# Reading a nanobody interface on a lupin X8 domain

Our target is an X8 domain-containing protein from Lupinus angustifolius. The site we are looking at is a largely helical surface with adjoining loops, where hydrophobic side chains lie among charged and polar ones.

Here is the target: MGSCNSSSWCIAKYLANDTELKNNILYVCDFLDDCKLIQPGGSCFIPDTLINHASVVMNEYYAKKGRNTWNCYFSGSGLITQSDPSYGSCKYA

And here is our starting binder, a nanobody of 121 residues: DVQLQESGGGSVQAGGSLTLSCTASGLRGGQKRQGWYRQAPGKERELIATIFRSGFTIYKDSVQGRFIITRDNTGDNTKSTVTLQMNRLKPEDTAVYYCNTYGPPPGVMTWGQGTRVTVSS

Predicted complex (target, then binder):
């Protein structure tokens, strides 16, 4: 059986600054219902860092839009990876 | 159809506190978030704090820990009151503060008339 296209993920670049990360969260959460994964009590809230929260929601957007390269652009702050960034309770889509 | 009314602006000395209030009516239960922006003379309007329908909040870095946004909705989601508690105010916080709602539809923002906040040293 061949793998599906879910072998790629979108995360925030290491050097993305806080303004970029906050803009990405705002942009994505305007499209999503409420970004519950990164809220207190959400499965991806911990660690409570801006880059973690931005990466989670950027990937939610990427996956929902079909995993096209332009869906991970985010004004140059997104990075496509073939390594699953999931950890603990936080499962990337 | 959405109507926004700000109140609570005024003058205060540095270190002081102010509470801004925004009453929104005509909501149809579809707004994604509500919040506060500010604009100082000669500057661009900037997001200060926003609260999503779920209660998720985002703050500008320079106000994080000093400002607290809260929201109280009626049970039918047609009205809300959004409050910005501003503590440990600095002269740099001097601006006109605007209440807003975002959506629906995506990309549509509705603005209040603005309330002036002046912080003197």
């Amino acid at each position: 059986m061949g793998s599906c296209n879910s072998s790629s993920w979108c995360i925030a670049k290491y050097l993305a600054n806080d303004t970029e990360l906050k803009n990405n969260i705002l942009y994505v959460c305007d499209f999503l219902d409420d970004c519950k994964l990164i809220q207190p009590g959400g499965s991806c809230f911990i660690p409570d860092t801006l880059i973690n929260h931005a990466s989670v929601v950027m990937n939610e957007y990427y996956a929902k839009k079909g995993r096209n390269t332009w869906n991970c652009y985010f004004s140059g702050s997104g990075l496509i990876t073939q390594s699953d960034p999931s950890y603990g309770s936080c499962k990337y889509a | 159809d959405v109507q926004l009314q700000e109140s609570g602006g005024g003058s205060v000395q540095a270190g002081g506190s102010l509470t801004l209030s925004c009453t929104a009516s005509g909501l149809r239960g579809g707004q994604k978030r509500q919040g506060w922006y500010r604009q100082a003379p000669g500057k661009e309007r900037e997001l200060i704090a926003t609260i999503f329908r779920s209660g998720f909040t985002i703050y500008k870095d320079s106000v994080q820990g000093r400002f607290i946004i809260t929201r109280d909705n009626t049970g039918d989601n047609t009205k809300s009151t959004v409050t910005l508690q501003m503590n440990r105010l600095k002269p740099e916080d001097t601006a006109v503060y605007y209440c807003n709602t975002y959506g629906p539809p995506p990309g549509v923002m509705t603005w209040g008339q603005g309330t002036r906040v002046t912080v003197s040293s």

Numbering runs sequentially along each chain and follows no antibody scheme. Every structure and every effect on binding you will see is computed, not measured.

At the outset, the binder's CDR2 lies across target Ile25, Leu26, Cys29, Ile38 and Gln39, while CDR1 and CDR3 meet target Asp30. We make one swap at a time in the best design so far, the current lead, and compare each variant with that lead.

## p.Pro104Arg

We begin in CDR3, where binder Pro104 has no lasting contact with the target. With p.Pro104Arg in the binder, we likely have a variant on par with the current lead. Arginine finds no regular partner either, so its charge seems to go unused. We keep proline.

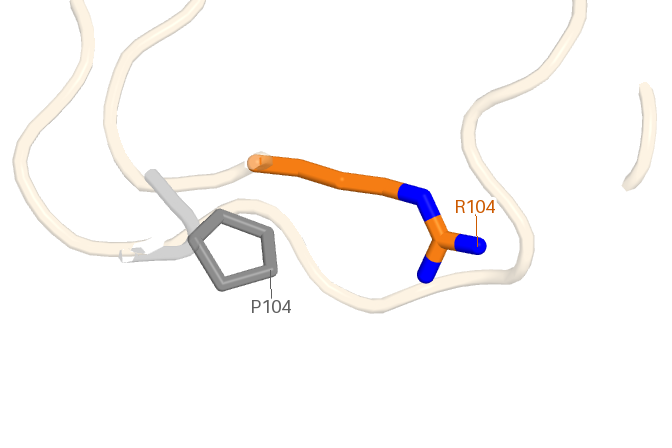
The p.Pro104Arg swap, with the old binder overlaid on the new pose, old side chain gray and new orange; target residues, blue in these close-ups, are too distant to appear. In every panel, a dashed line is a polar contact in that particular model; the text goes by what most predictions agree on, which may be fewer bonds.

## p.Arg33Leu

Binder Arg33, in CDR1, rests against target Leu26 and forms a salt bridge with Asp30. With p.Arg33Leu, predicted binding comes out weaker than for the current lead, and the complex has no reliable pose. Leucine could offer a hydrophobic surface, but it cannot pair with a carboxylate, which may be the trouble.

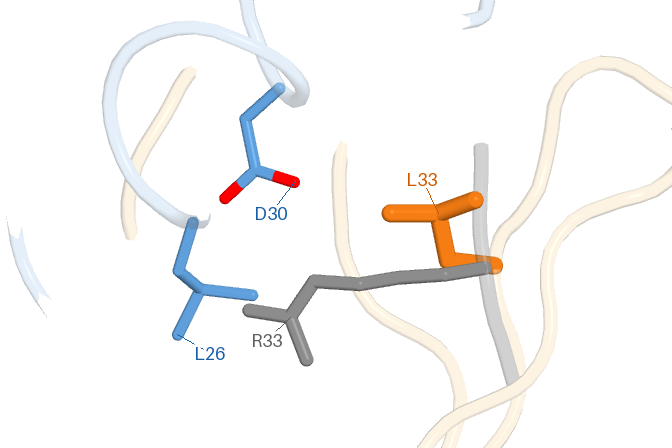
The p.Arg33Leu variant overlaid on the earlier pose, with target Leu26 and Asp30.

## p.Phe56Arg

In CDR2, binder Phe56 sits against target Ile25, Ile38 and Gln39. Incorporating p.Phe56Arg is expected to reduce affinity. The binder can no longer be placed with confidence, plausibly because a flexible, charged chain is a poor substitute for a ring between isoleucines.

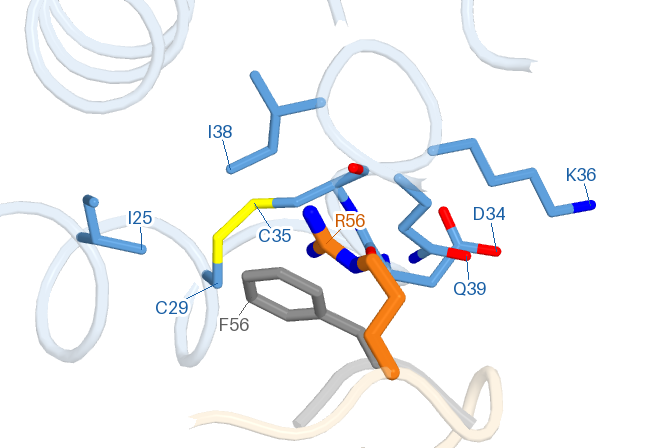
The p.Phe56Arg variant overlaid on the earlier pose, near target Ile25, Ile38 and Gln39.

## p.Phe52Trp

Binder Phe52, also in CDR2, leans on target Leu26 and Cys29. Putting p.Phe52Trp in the binder likely makes it better than the current lead. Tryptophan keeps Leu26 and gives up Cys29, while binder Lys32 now lies against target Asp33. The larger ring may seat the neighboring loops more favorably, though the contacts alone don't establish that. We carry Trp52 forward.

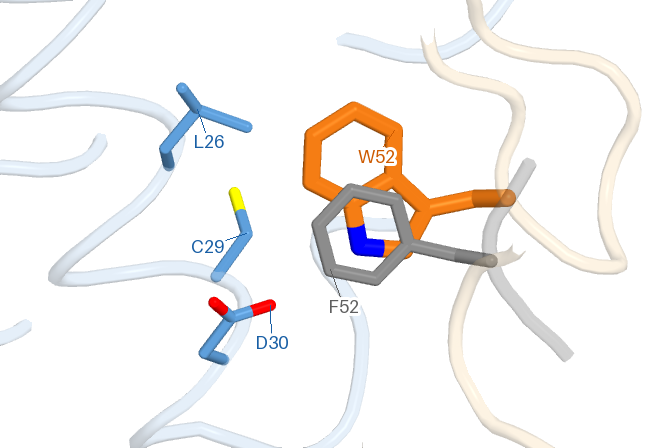
The p.Phe52Trp swap beside target Leu26, Cys29 and Asp30.

## p.Ser54Arg

Binder Ser54, in CDR2, nestles against target Gln39 and hydrogen-bonds to it. With p.Ser54Arg, computed binding is weaker than for the current lead.

Arginine bonds to the backbone of target Asp33 instead, and the pose shifts. Binder Trp52 gains a hydrogen bond to target Asp30, and binder Phe56 trades target Ile38 for Cys35. Meanwhile, binder Ile58 and Tyr59 lose their hold on target Lys22. The new bonds apparently fail to repay what the shift costs.

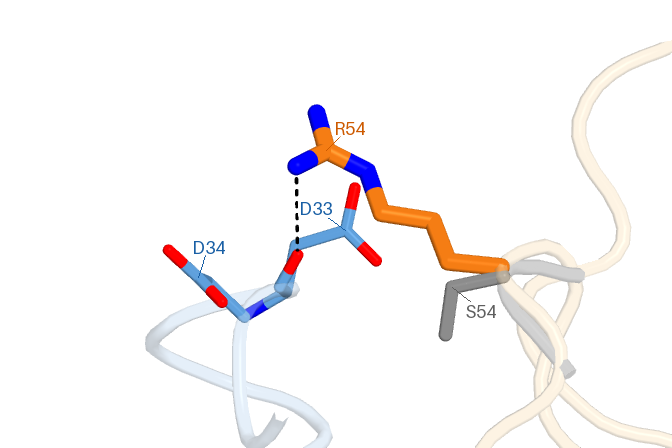
The p.Ser54Arg swap, with the old binder overlaid on the new pose, near target Asp33 and Asp34.

## p.Lys32Ile

Back in CDR1, binder Lys32 lies against target Asp33 and makes a salt bridge with it. We expect p.Lys32Ile to lower affinity. Isoleucine makes no persistent contact, which suggests that this acidic spot is better served by lysine's reach and positive charge.

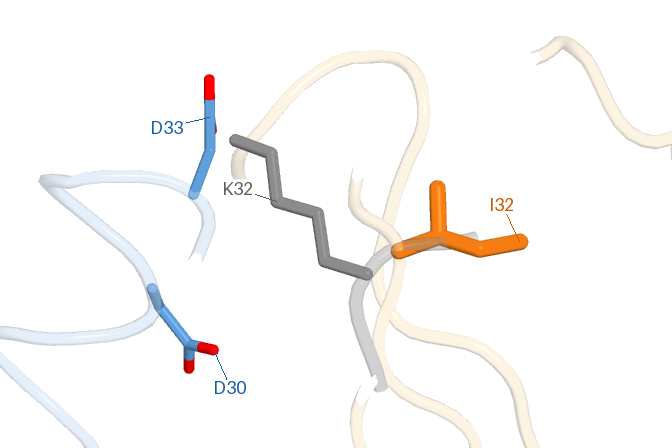
The p.Lys32Ile swap near target Asp30 and Asp33.

## p.Trp52Pro

Now we return to binder Trp52, whose ring rests on target Leu26. A binder carrying p.Trp52Pro is likely far poorer than the current lead, and no dependable pose emerges. Proline removes the broad aromatic face and also restricts the backbone, so either effect could unsettle CDR2.

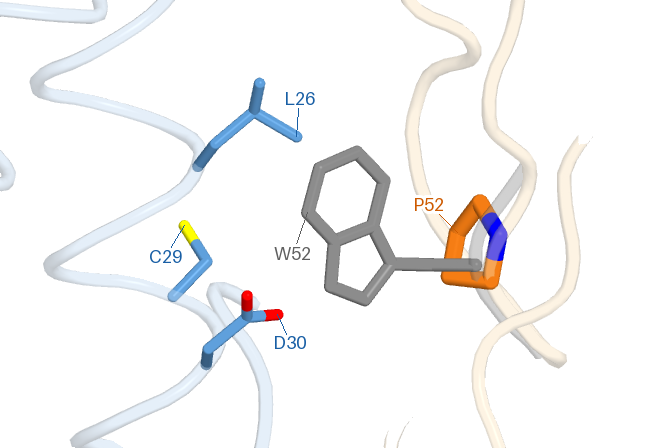
The p.Trp52Pro variant overlaid on the earlier pose, with target Leu26, Cys29 and Asp30.

## p.Ser54Asp

Here again is binder Ser54, hydrogen-bonded to target Gln39. With p.Ser54Asp, modelled binding falls below that of the current lead, and the placement becomes uncertain. Since replacements of both charges fare worse, a small, neutral hydroxyl seems the better fit beside this glutamine.

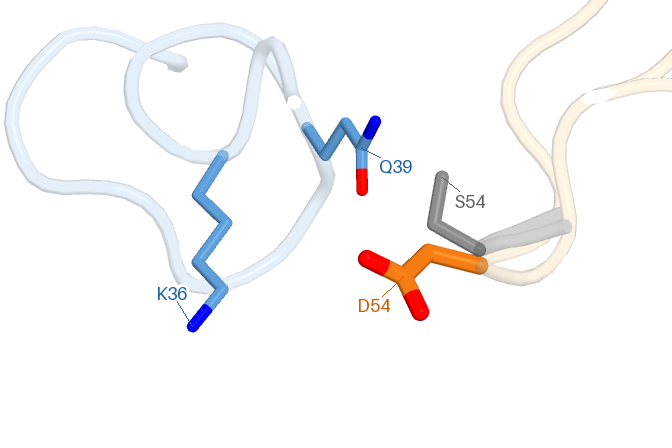
The p.Ser54Asp swap beside target Lys36 and Gln39.

## p.Ile58Thr

Binder Ile58, in CDR2, covers target Lys22, Ile25 and Leu26 along the helix. Incorporating p.Ile58Thr is predicted to reduce affinity sharply. We get no trustworthy pose. Threonine branches as isoleucine does, but it is shorter and polar, so it probably covers this greasy patch badly.

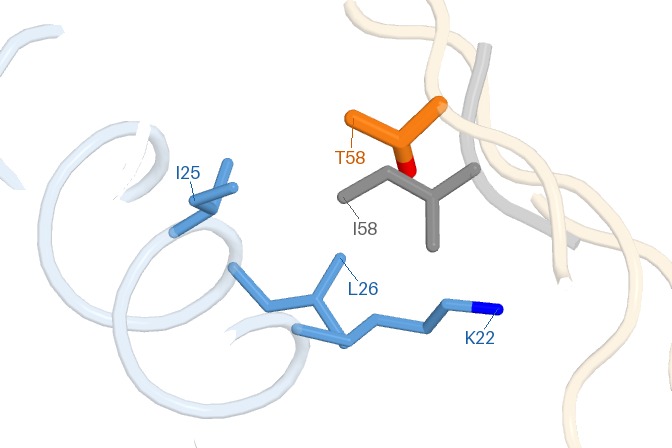
The p.Ile58Thr swap against target Lys22, Ile25 and Leu26.

## p.Phe56Arg alongside Trp52

With Trp52 in place, binder Phe56 touches target Ile38 and Gln39. In this setting, p.Phe56Arg likely gives a far poorer binder than the current lead. Once more the complex lacks a convincing arrangement. Seeing this in both backgrounds supports the idea that a charged chain does not suit this part of the target.

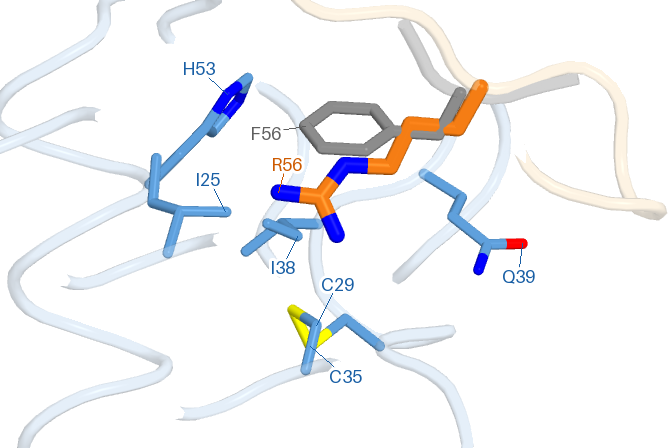
The p.Phe56Arg variant overlaid on the earlier pose, near target Ile25, Ile38, Gln39 and His53.

## p.Trp52Arg

What about arginine in place of binder Trp52, the residue lying on target Leu26? With p.Trp52Arg, predicted binding comes out weaker than for the current lead, and the pose is unresolved. Target Asp30 is nearby, yet a positive charge does not appear to make up for the ring. Taken with proline, this points to a preference for aromatic bulk.

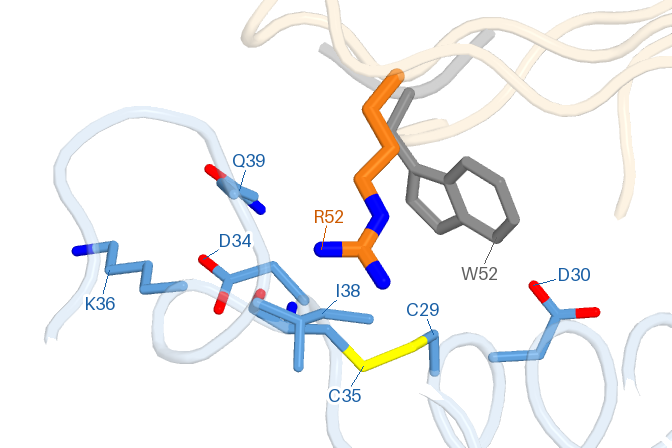
The p.Trp52Arg variant overlaid on the earlier pose, near target Cys29, Asp30 and Gln39.

## p.Ile58Leu

Binder Ile58, you recall, spans target Lys22, Ile25 and Leu26. Incorporating p.Ile58Leu should leave predicted affinity about the same. Leucine keeps Lys22 and Leu26, though it lets go of Ile25. Set beside threonine, this suggests that hydrophobic bulk matters more than the exact branching. The current lead retains isoleucine.

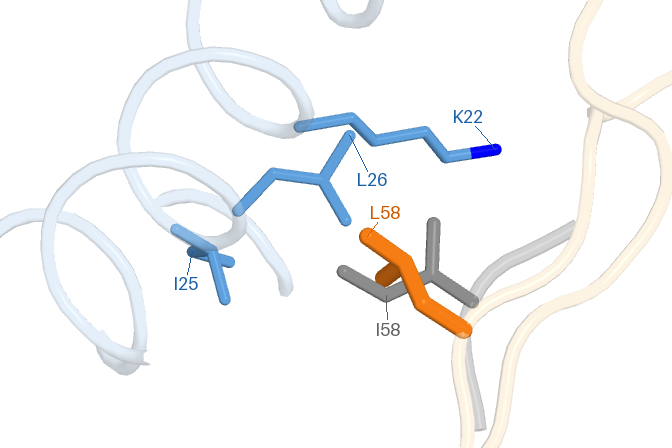
The p.Ile58Leu swap against target Lys22, Ile25 and Leu26.

## p.Phe56His

Next, histidine replaces binder Phe56, the ring against target Ile38 and Gln39. With p.Phe56His in the binder, we likely have a much poorer variant than the current lead. No reliable pose is found. Aromaticity alone seems insufficient, perhaps because histidine's ring is smaller and more polar.

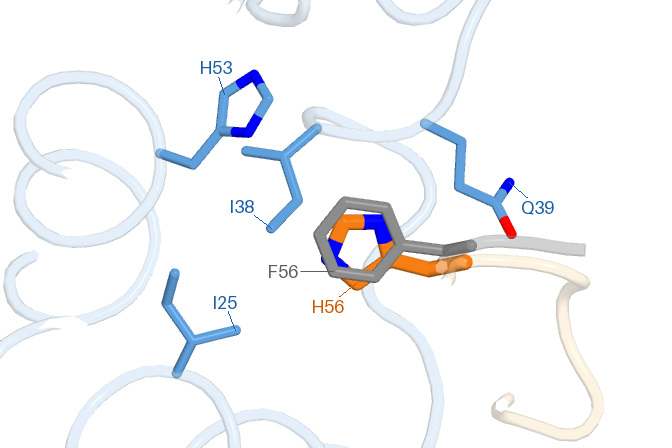
The p.Phe56His swap among target Ile25, Ile38, Gln39 and His53.

## p.Phe56Tyr

We stay with binder Phe56 and its neighbors, target Ile38 and Gln39, and add a hydroxyl to the ring. With p.Phe56Tyr, computed binding comes out far stronger than for the current lead.

Tyrosine keeps Ile38, extends to target Pro40, Phe45 and His53, and hydrogen-bonds to His53. Elsewhere, binder Lys32 no longer rests against target Asp33. The likely advantage is that tyrosine preserves the hydrophobic ring while placing a polar tip where a partner awaits it. Tyr56 joins Trp52 in the current lead.

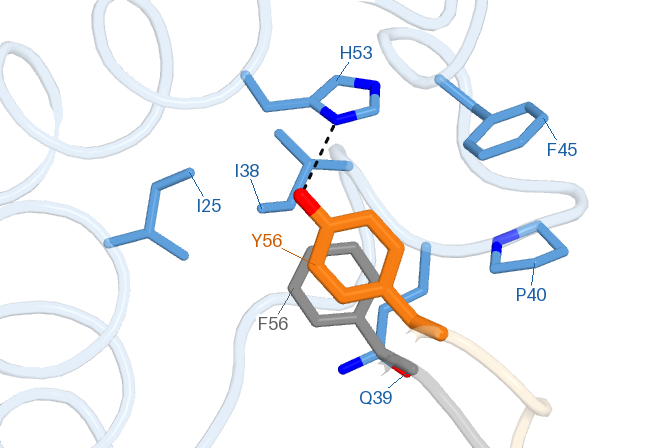
The p.Phe56Tyr swap among target Ile38, Gln39, Pro40, Phe45 and His53.

## p.Tyr59Ala

Binder Tyr59, in CDR2, makes a backbone hydrogen bond to target Lys22. We expect p.Tyr59Ala to make little difference to affinity. Alanine makes the same bond, as you might expect of a main-chain interaction, so the ring seems dispensable for this contact. We keep tyrosine.

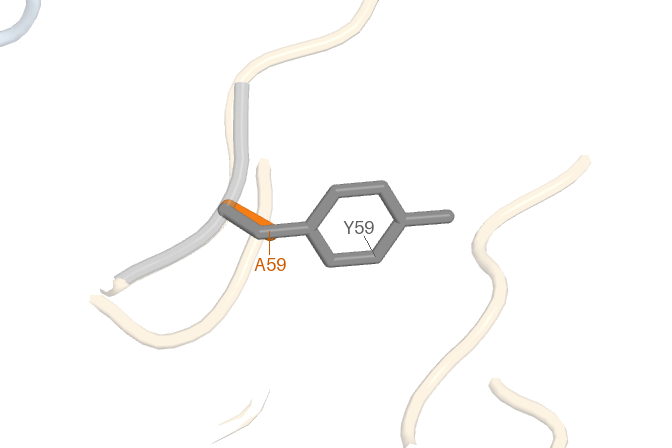
The p.Tyr59Ala swap, with no target residue near enough to be drawn.

## p.Tyr56Asn

Binder Tyr56 now sits among target Ile38, Pro40, Phe45 and His53, with a hydrogen bond to that histidine. Putting p.Tyr56Asn in the binder likely leaves it far poorer than the current lead. The modelled complex has no secure pose. Asparagine can form hydrogen bonds, but it presumably lacks both the reach and the nonpolar surface this pocket calls for.

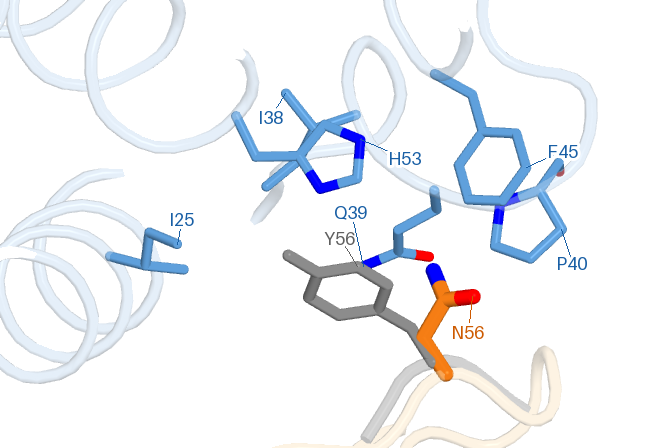
The p.Tyr56Asn variant overlaid on the earlier pose, near target Ile38, Pro40, Phe45 and His53.

## p.Pro106Thr

Binder Pro106, in CDR3, makes no consistent contact with the target. With p.Pro106Thr, predicted binding is weaker than for the current lead.

Threonine makes no regular contact either, but other residues respond. Binder Trp52 trades target Gln39, which it touches in the current lead, for Cys29. Binder Tyr102 loses its hydrogen bond to the backbone of target Asp30. Proline may therefore help indirectly, by holding CDR3 in shape.

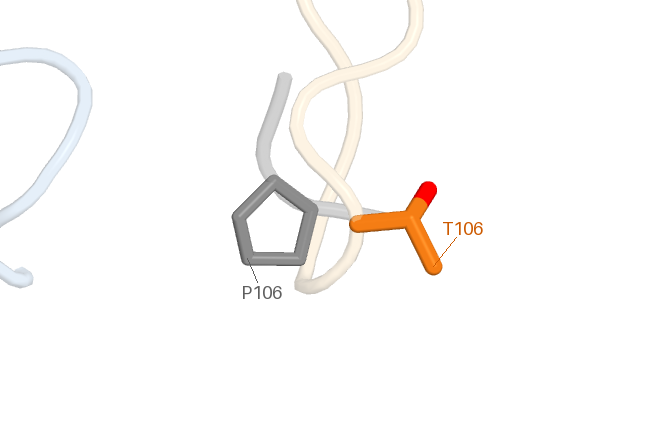
The p.Pro106Thr swap, with the old binder overlaid on the new pose and no target residue close enough to show.

## p.Tyr102Arg

Binder Tyr102, in CDR3, lies against target Asp30 and hydrogen-bonds to its backbone. Incorporating p.Tyr102Arg is predicted to boost affinity. Arginine stays against Asp30 and makes a salt bridge in place of the backbone bond, while binder Lys32 settles back onto target Asp33. Matching this acidic patch with a positive charge is the probable benefit. We carry Arg102 forward.

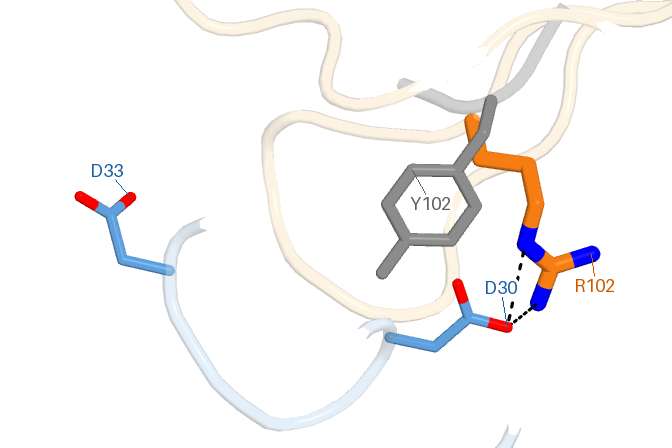
The p.Tyr102Arg swap beside target Asp30 and Asp33.

## What this target wants from a binder

The best design overall combines p.Phe52Trp, p.Phe56Tyr and p.Tyr102Arg. Its modelled interface is confident, and it is predicted to bind far better than the starting nanobody.

Here is its sequence: DVQLQESGGGSVQAGGSLTLSCTASGLRGGQKRQGWYRQAPGKERELIATIWRSGYTIYKDSVQGRFIITRDNTGDNTKSTVTLQMNRLKPEDTAVYYCNTRGPPPGVMTWGQGTRVTVSS

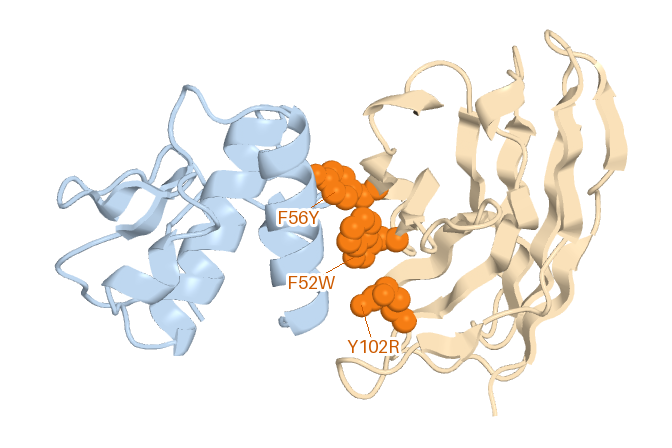
The whole final complex, with the target pale blue, the binder pale orange and the side chains that differ from the start as orange spheres.

So what do the predictions favor? In CDR2, they favor tyrosine at binder position 56, with its ring against target Ile38, Gln39, Pro40 and Phe45 and a hydrogen bond to His53. Position 52 does best with tryptophan, which ends up against target Gln39. Position 58 needs isoleucine or leucine over the helix around target Lys22 and Leu26, and position 54 suits a small serine bonded to Gln39.

At the acidic patch, they favor long, positive side chains: binder Arg33 and Arg102 for target Asp30, and binder Lys32 for target Asp33. The framework adds contacts that we have not tested. Binder Leu47 rests on target Leu26, binder Asp61 pairs with target Lys22 and bonds to Thr19, and binder Gln64 also bonds to Lys22. Position 59 contributes through its backbone and tolerates alanine, while position 104 accepts arginine without predicted gain.

The predictions argue against trading the rings at 52 and 56 for smaller or charged residues, making 58 polar, putting a charge at 54, or replacing the positive residues at 32 and 33 with hydrophobic ones. They also favor leaving Pro106 alone, even though it has no lasting contact. Positive charge appears to pay where it meets a target carboxylate without displacing the hydrophobic packing or the serine bond in CDR2.